# Mutating a nanobody against dephospho-CoA kinase

The starting design was a 121-residue nanobody modelled against bacterial dephospho-CoA kinase, the enzyme that completes coenzyme A synthesis. All structures and outcomes described here were computed, and none was measured in the laboratory.

Target sequence: MSCDMASIPLHSNILSKKCKFCKRSSNWPAGVIGLTGGIASGKSTVGRMLSEQDFPVIDTDRLAKEVVEPGKPALEELVRAFGREILTGNKTLDRRRMLEVILTDADARQLAEKIIHPRVFKRMDQILQHLAASGDNIVIVEVPLLFEAGWQDMFDYVVTVLTHESLCVKRLIKCKEISRDTAYKWIAIQIPQEVKAGRSDYVIHNNAGLDELRIKVNDLAKVLRHL

Starting nanobody: QVQLVETGGGLVQPGGSLRLSCTASGFTLSVANSHWVRQAPGKGLEWLSSILAANGAISYADSVKGRFTISRDNAKNTLYLQMNSLQPDDTAVYFCARLVIFGASDYMYYWGQGTQVTVSS

Structure prediction before any mutation:
């Protein structure tokens, strides 16, 4: 009679946040989990720890780069639409140039997204169907800018990694060799951690060492296994 | 070149209202996430509000929710912040900022120079 995690299916557990893409394939895993966090929050470390506990982890940034590799149809379409000027000397997509093109032209942004997004989705759909067929019920999808890109409704459950701003700044200065002022500006133009927490189904606070983080990831894994 | 110019700051009494504007040149407002951020004297940057490019979703910091309203006019390439019920601790330099995202991780960002808002009797 009691409401426990085993009796609460993933999609009903996030009823108010149910994936807007409700016509998902029945061949997908029972739970597609979005994993995000602010810049320098340690999201990738959480993803690795979950992978060590046998959760499949999909990196959306890698998929987005894969579909536009040289020789792929999406890159050919982008070149037809925007010209060879969007290529580097190595014939790869010049992402900085693409940002400059879409910066001043909303129609160009829509066209680029129409070329890229269906192929990213198709590739993700293929991976999800394969994982479901091999018996995986829960799949982790890493999305660095999940809320900033407006992708939160693509997932059945959203996990956010939060870290004290001061720790994020220290990591940014060390790892990116940028000024303190630049690091703070980077943090300030992301949706704040407290807002992300309010929109998440689960929050991990990464403010201590790796041992403490692993304990929190173990707790998350228990929750995820009962979705 | 990309330029963001904030206007509309000034001196206002407690309980008063101001409307800030941020006019963009060199880019189209609708393709970027739009943000208002402030910096009070001696303090760090504080995010206030955002409109997302992808779906138009709006969010506010708890400190300003119910008092501040973000909006945009794409035809004028201008972002607005309506600030009501201003209090002395709203005194700050107010910046608009833009984040253009391509995919999940490629981005450019731009900041304005800021406009001073002072709330005092």
């Amino acid at each position: 009679m009691s409401c426990d995690m085993a009796s609460i299916p993933l999609h009903s557990n996030i009823l108010s946040k149910k994936c807007k893409f409700c016509k998902r394939s029945s061949n997908w895993p029972a739970g597609v989990i979005g994993l995000t966090g602010g810049i320098a929050s340690g999201k990738s470390t959480v993803g690795r720890m979950l992978s060590e506990q046998d959760f499949p982890v999909i990196d959306t940034d890698r998929l987005a780069k894969e579909v536009v590799e040289p020789g792929k149809p999406a890159l050919e379409e982008l070149v037809r639409a925007f010209g060879r000027e969007i290529l580097t000397g190595n014939k790869t997509l010049d992402r900085r140039r693409m940002l400059e093109v879409i910066l001043t032209d909303a129609d160009a942004r829509q066209l680029a997204e129409k070329i890229i997004h269906p192929r990213v989705f198709k590739r993700m759909d293929q991976i999800l169907q394969h994982l479901a067929a091999s018996g995986d019920n829960i799949v982790i999808v890493e999305v660095p800018l999940l809320f900033e890109a407006g992708w939160q409704d693509m997932f059945d459950y959203v996990v956010t990694v939060l870290t004290h701003e001061s720790l994020c700044v220290k990591r940014l200065i060390k790892c990116k060799e940028i000024s303190r002022d630049t690091a703070y500006k980077w943090i300030a133009i992301q949706i704040p951690q407290e807002v992300k927490a309010g929109r998440s189904d689960y929050v991990i606070h990464n403010n201590a060492g790796l041992d403490e983080l692993r304990i929190k990831v173990n707790d998350l894994a228990k929750v995820l296994r009962h979705l | 070149q990309v330029q963001l110019v904030e206007t509309g700051g000034g001196l206002v009494q407690p309980g008063g209202s101001l409307r800030l504007s941020c006019t963009a040149s060199g880019f189209t407002l609708s393709v970027a996430n739009s943000h208002w951020v402030r910096q009070a004297p001696g303090k760090g940057l504080e995010w206030l509000s955002s409109i997302l490019a992808a779906n138009g979703a709006i969010s506010y910091a708890d400190s300003v929710k119910g008092r501040f309203t973000i909006s945009r006019d794409n035809a004028k390439n201008t972002l607005y912040l309506q600030m009501n019920s201003l209090q002395p601790d709203d005194t700050a330099v107010y910046f608009c900022a833009r984040l253009v995202i391509f995919g999940a991780s490629d981005y450019m960002y731009y900041w304005g120079q800021g406009t001073q808002v002072t709330v005092s009797s």

Residues are numbered sequentially along each chain, not by an antibody scheme.

The nanobody sat on a largely helical surface. In its CDR3 loop, Val100 and Phe102 covered a hydrophobic patch around target Leu99, Ile102 and Leu103, while Ser105 hydrogen-bonded to target Asp61 and Asp106 formed a salt bridge with target Arg95. CDR1 lay along the target from Leu103 to Arg109. Nanobody Tyr107 and Tyr109, with framework residues Leu45, Trp47 and Trp111, met a second target stretch running from Tyr184 to Pro192.

## Variant 1: A104P

Ala104 in CDR3, which only grazed target Thr60, Pro144 and Leu145, became proline. Predicted binding was essentially unchanged, and the starting design was retained. The proline rested against target Asp61 and Pro144, but this closer fit brought no evident benefit.

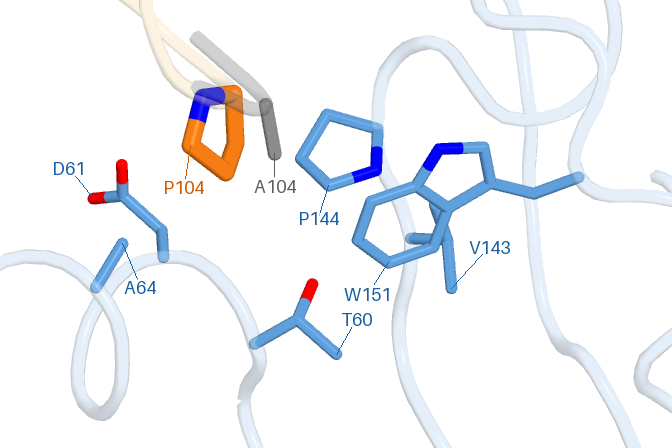
A104P near target Thr60, Asp61 and Pro144, with the old side chain in gray, the new one in orange and target residues in blue. The close-ups each come from a single predicted structure, whose polar contacts are dashed; the text goes by what most predictions agree on, which may be fewer bonds.

## Variant 2: Y107W

Tyr107 in CDR3 lay against target Trp186 and was replaced by tryptophan. The modelled interaction got stronger, making this the best design so far. Tryptophan kept that contact and also reached target Ile39 and Leu145, so its larger ring system probably filled a hydrophobic space more completely.

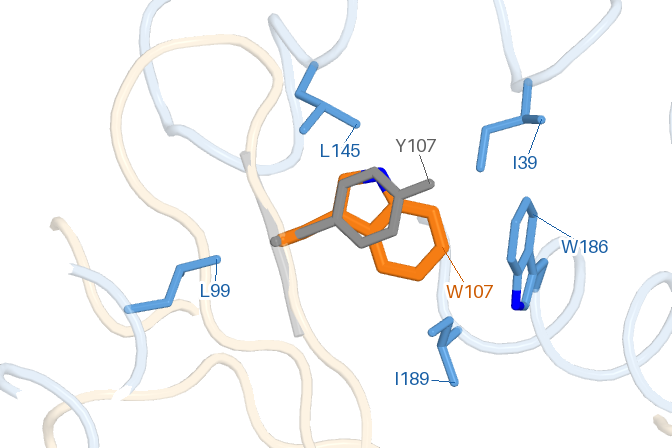
Y107W among target Ile39, Leu145 and Trp186.

## Variant 3: Y109D

Aspartate replaced CDR3 Tyr109, which touched target Trp186 and Ile189 and hydrogen-bonded to the former. The modelled interaction held about steady, and the mutation was not adopted. Aspartate preserved the hydrogen bond and the Ile189 contact, suggesting that the aromatic ring was dispensable.

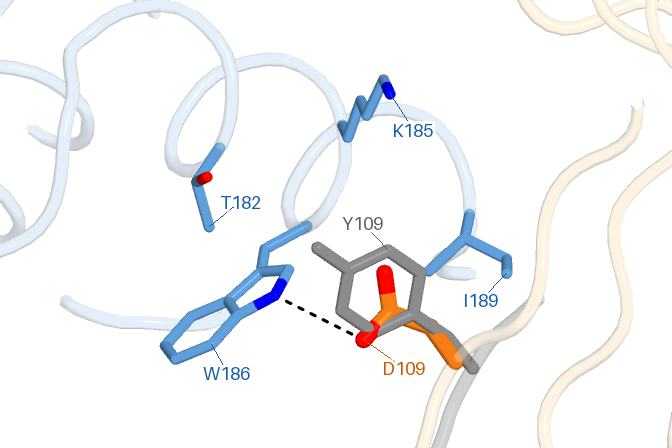
Y109D beside target Lys185, Trp186 and Ile189.

## Variant 4: N55D/L99F/F102R

Nanobody Asn55 in CDR2 and Leu99 in CDR3 only brushed target Gly150 and Ile189, respectively, whereas Phe102 nestled among target Met98, Leu99, Ile102 and Ile116. Mutating all three was predicted to impair binding severely, and the variant could not be placed reliably on the target. Putting a charged arginine into a hydrophobic patch was a plausible cause, although either other mutation could have contributed.

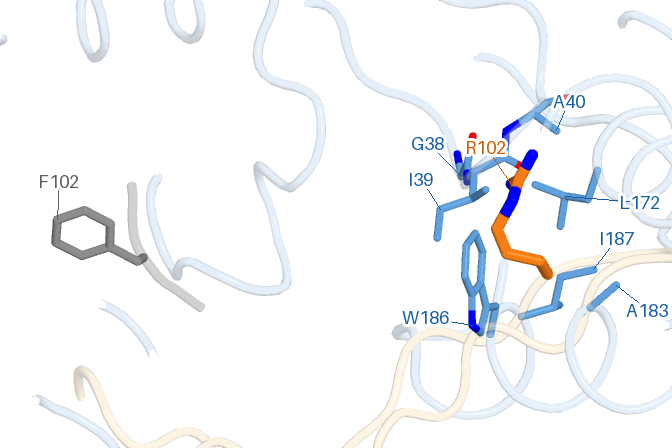
F102R with the variant overlaid on the earlier design's pose, showing target Ile39, Leu172 and Trp186.

## Variant 5: F102L

Here nanobody Phe102 alone was mutated, placing leucine in the patch of target Met98, Leu99, Ile102 and Ile116. Predicted binding hardly moved, so phenylalanine stayed. Leucine reached only Met98 and Ile102, yet a smaller hydrophobic side chain apparently sufficed in this design.

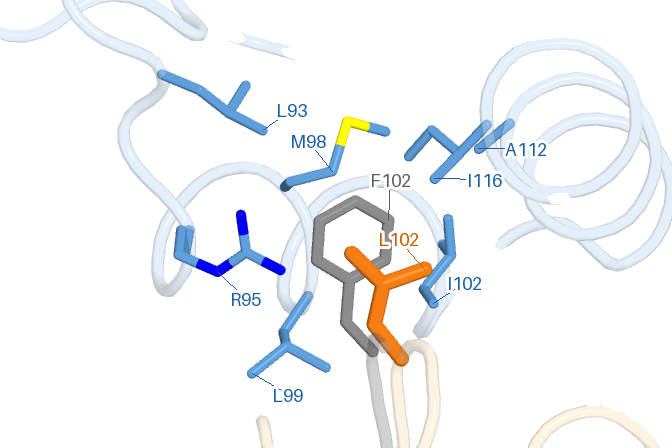
F102L amid target Met98, Leu99, Ile102 and Ile116.

## Variant 6: V100L/A104P/Y109D

Three CDR3 positions changed together. In the best design so far, Val100 touched target Leu99 and Ile102, Ala104 touched target Trp151, and Tyr109 engaged target Trp186 and Ile189. The combination was predicted to strengthen binding and was carried forward alongside Y107W.

Leu100 extended to target Leu103. Pro104 met target Thr60, Asp61 and Ala64 and made a backbone hydrogen bond with target Leu145, while Asp109 kept the bond to Trp186. Fuller hydrophobic coverage and a loop stiffened by proline may have helped. A104P and Y109D had each been neutral, but V100L was not tested alone, so its effect could not be separated from cooperation among the mutations.

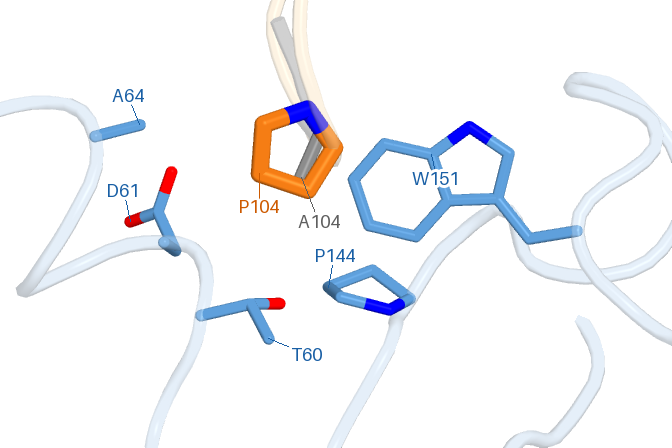
A104P with target Thr60, Asp61, Ala64, Pro144 and Trp151.

## Variant 7: L100W/S105F/M108F

Aromatic residues replaced three CDR3 side chains. Leu100 had covered target Leu99, Ile102 and Leu103, Ser105 had hydrogen-bonded to target Asp61, and Met108 had leaned on target Arg96 and Leu99. The modelled interaction became far weaker, with no dependable binding arrangement. The added bulk may have crowded the interface, and phenylalanine could not supply serine's hydroxyl, but no single cause was isolated.

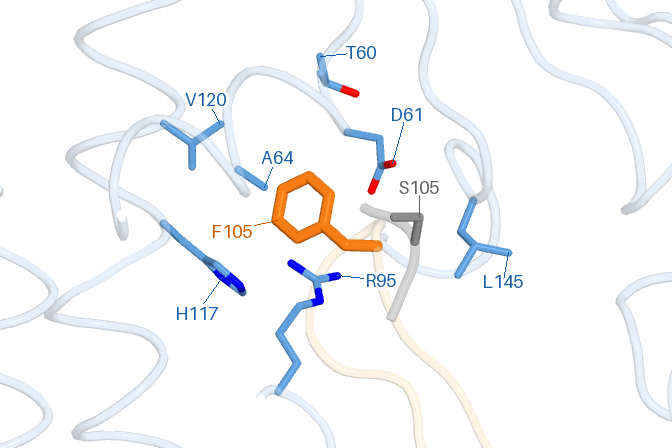
S105F near target Thr60, Asp61, Ala64 and Arg95.

## Variant 8: L100V/F102L/W107Y

This variant shrank three CDR3 side chains: Leu100 and Phe102 on the patch around target Ile102, and Trp107 against target Ile39, Leu145 and Trp186. It was predicted to weaken binding and was set aside.

Val100 lost target Leu99, Leu102 held only target Ile102 and Ile116, and Tyr107 held only target Leu145. Hydrogen bonds from nanobody Ile101 to target Arg109 and from nanobody Asp109 to target Trp186 also disappeared. A generally looser fit was the likely explanation.

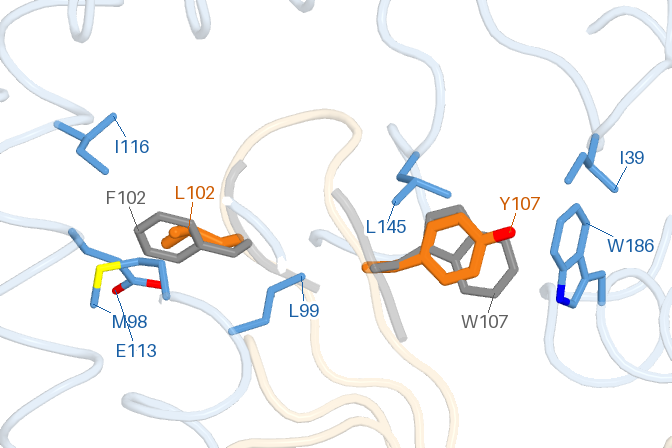
F102L and W107Y with target Ile39, Met98, Ile116, Leu145 and Trp186.

## Variant 9: W107N

Nanobody Trp107, which bridged target Ile39, Leu145 and Trp186, became asparagine. Predicted binding weakened drastically, and the nanobody's position became uncertain. A short polar amide was probably unable to span these hydrophobic residues.

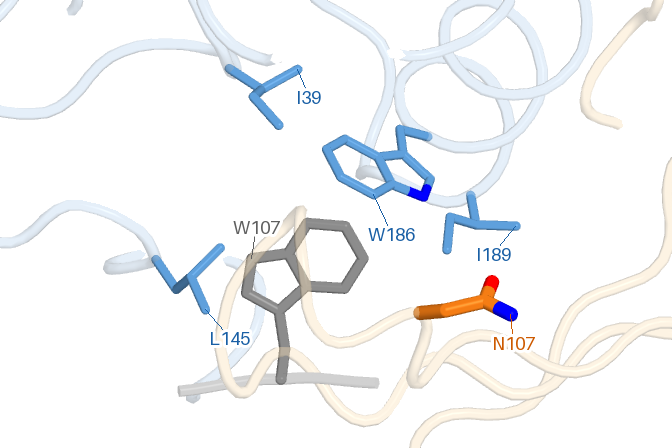
W107N with the variant superimposed on the earlier design's pose, near target Ile39, Leu145 and Trp186.

## Variant 10: W107Y

The same tryptophan, between target Ile39, Leu145 and Trp186, was returned to the original tyrosine. This was predicted to impair binding greatly, so Trp107 remained. Tyrosine touched only Leu145, and nanobody Asp109 lost its hydrogen bond to target Trp186, suggesting that tryptophan both filled the site and supported its neighbor. The contacts did not explain why this reversion cost more alone than within variant 8.

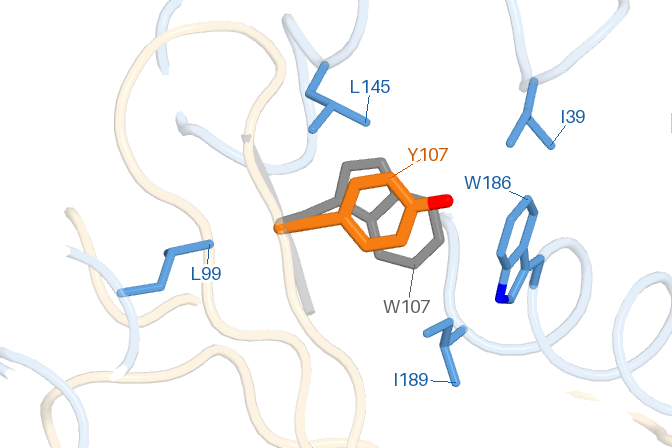
W107Y beside target Ile39, Leu145 and Trp186.

## Variant 11: H35M

His35 in CDR1 lay against target Ile189 and hydrogen-bonded to its backbone. Exchanging it for methionine was predicted to improve binding, and this became the best design so far.

Methionine kept the Ile189 contact without the hydrogen bond, perhaps because a flexible nonpolar chain suited isoleucine well. Elsewhere, nanobody Ser105 gained a backbone hydrogen bond to target Asp61, Pro104 traded its bond with target Leu145 for contact with target Pro144, and framework Trp47 lost target Val195. These mixed shifts left the source of the gain uncertain.

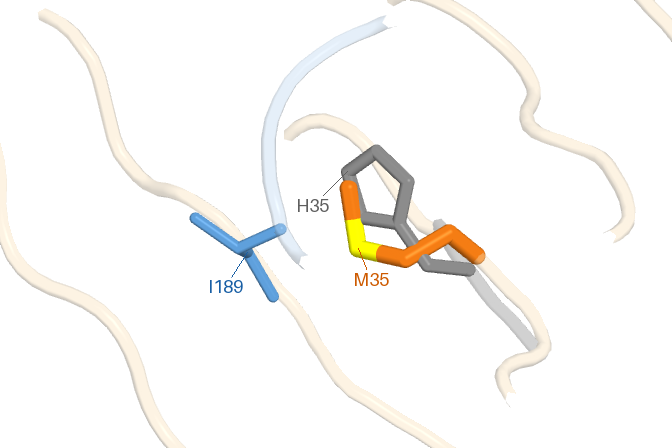
H35M next to target Ile189.

## Variant 12: T28M/L100H/P104K

Thr28 in CDR1 hydrogen-bonded to the backbone of target Leu103 and Thr104. In CDR3, Leu100 covered the hydrophobic patch and Pro104 sat against target Thr60, Asp61, Ala64 and Pro144. With all three replaced, the modelled interaction got much weaker and no trustworthy complex emerged. Losing threonine's hydroxyl, placing polar histidine on a nonpolar surface and freeing the loop from proline could each have played a part.

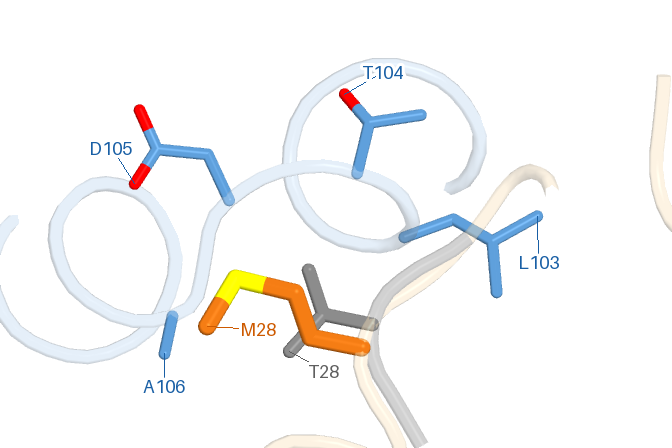
T28M with the variant overlaid on the earlier design's pose, alongside target Leu103 through Ala106.

## Variant 13: F102L

Leucine was tried again at nanobody Phe102, which now contacted target Ala112 as well as Met98, Leu99, Ile102 and Ile116. The mutation was predicted to weaken binding and was not kept. Leucine fell short of Ala112 and Ile116, and nanobody Ser105 lost its backbone hydrogen bond to target Asp61. Since the same swap had been neutral in variant 5, the ring's value seemed to depend on the surrounding mutations.

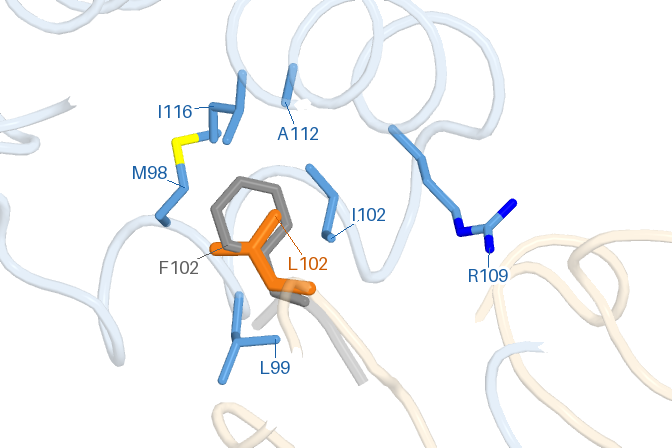
F102L among target Met98, Leu99, Ile102, Ala112 and Ile116.

## Variant 14: G26F/T28G/D106N

In CDR1, Gly26 skimmed target Thr104 and Thr28 bonded to the target backbone there. In CDR3, Asp106 paired with target Arg95 but lay near the like charge of target Asp61. Together, the mutations weakened the modelled interaction and were dropped.

Phe26 remained peripheral, and Gly28 made no lasting contact. Asn106 touched target Arg95 and Leu99, with a hydrogen bond to the Arg95 backbone in place of the salt bridge. The lost polar interactions may have outweighed any relief from charge repulsion.

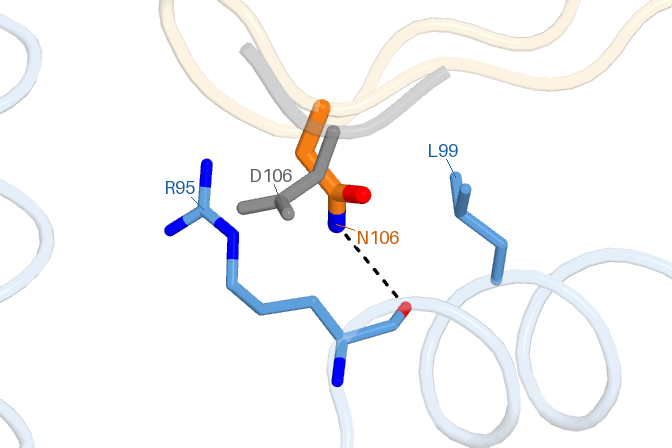
D106N beside target Arg95 and Leu99.

## Variant 15: A54W

Ala54 in CDR2, in marginal contact with target Ala149, became tryptophan. The modelled interaction weakened sharply, leaving no reliable placement for the nanobody. There was probably too little room for the large ring, since a light contact need not mean empty space.

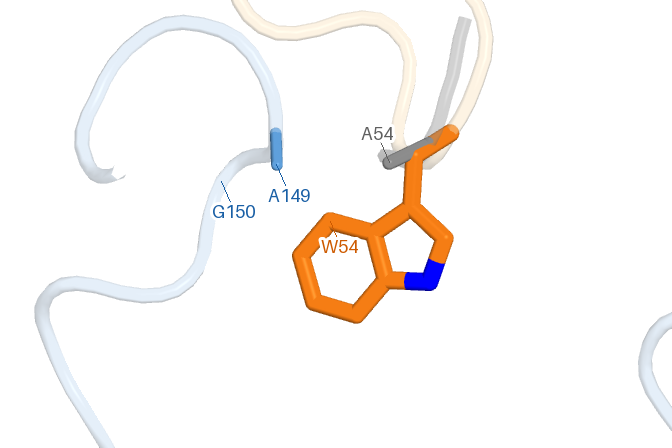
A54W with the variant superimposed on the earlier design's pose, near target Ala149 and Gly150.

## Variant 16: V31F

Phenylalanine replaced CDR1 Val31, which fitted among target Leu103, Ala106 and Arg109 and bonded to that arginine through its backbone. The change was predicted to impair binding, so valine stayed. Phe31 kept the hydrogen bond but nestled only against Ala106, and nanobody Thr28 lost its bond to target Thr104. The larger ring may have nudged CDR1 out of place.

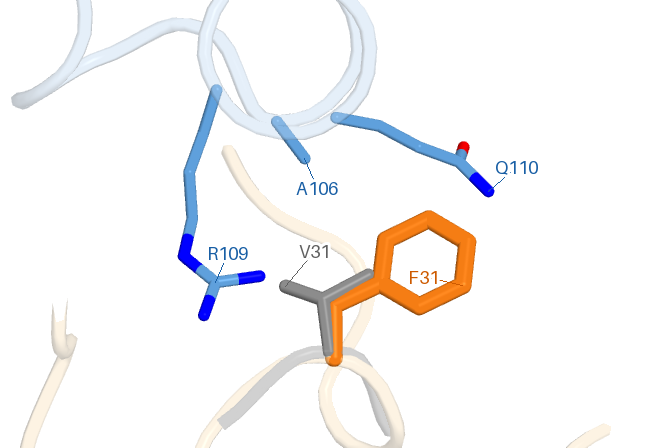
V31F with the earlier nanobody overlaid on the new pose, near target Ala106, Arg109 and Gln110.

## The final design

The best design overall was variant 11, carrying H35M/V100L/A104P/Y107W/Y109D. Its interface was modelled with confidence, and its predicted binding was far stronger than that of the starting nanobody.

Final sequence: QVQLVETGGGLVQPGGSLRLSCTASGFTLSVANSMWVRQAPGKGLEWLSSILAANGAISYADSVKGRFTISRDNAKNTLYLQMNSLQPDDTAVYFCARLLIFGPSDWMDYWGQGTQVTVSS

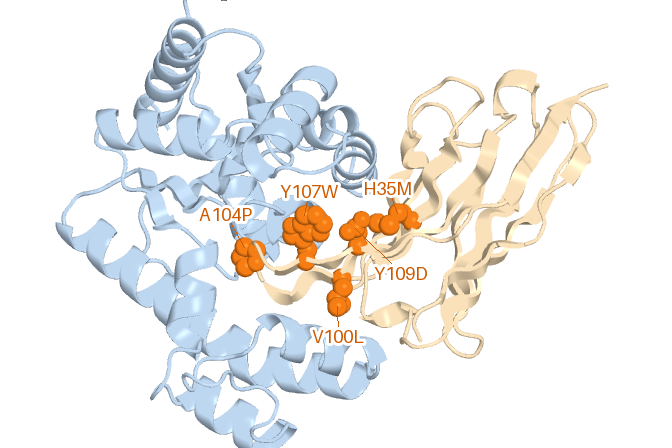
The final complex, with the target in pale blue, the nanobody in pale orange and side chains that differ from the start as orange spheres.

## What the predictions favored against this target

The predictions favored a CDR3 that filled two hydrophobic sites. The clearest preference was for tryptophan at nanobody position 107, spanning target Ile39, Leu145 and Trp186. On the patch around target Ile102, phenylalanine at nanobody position 102 matched or beat leucine. Nanobody Leu100, Pro104 and Asp109 were favored as a group, and methionine was preferred to histidine at position 35, against target Ile189.

Polar contacts surrounded this core. Nanobody Thr28 bonded to the target backbone, Ser105 to target Asp61, Asp106 to target Arg95, and the backbones of Val31 and Ile101 to target Arg109. Framework Leu45, Trp47 and Trp111 covered the target between Tyr184 and Pro192. These interactions persisted in the final design, though their individual worth was not isolated.

The predictions argued against smaller side chains at nanobody position 107 and bulky aromatics at positions 31 and 54. More tentatively, because the evidence came from combined mutations, they disfavored charged or polar residues on the hydrophobic patch, several extra aromatics in CDR3, and removal of the polar side chains at positions 28, 105 and 106 or of the charge at 106.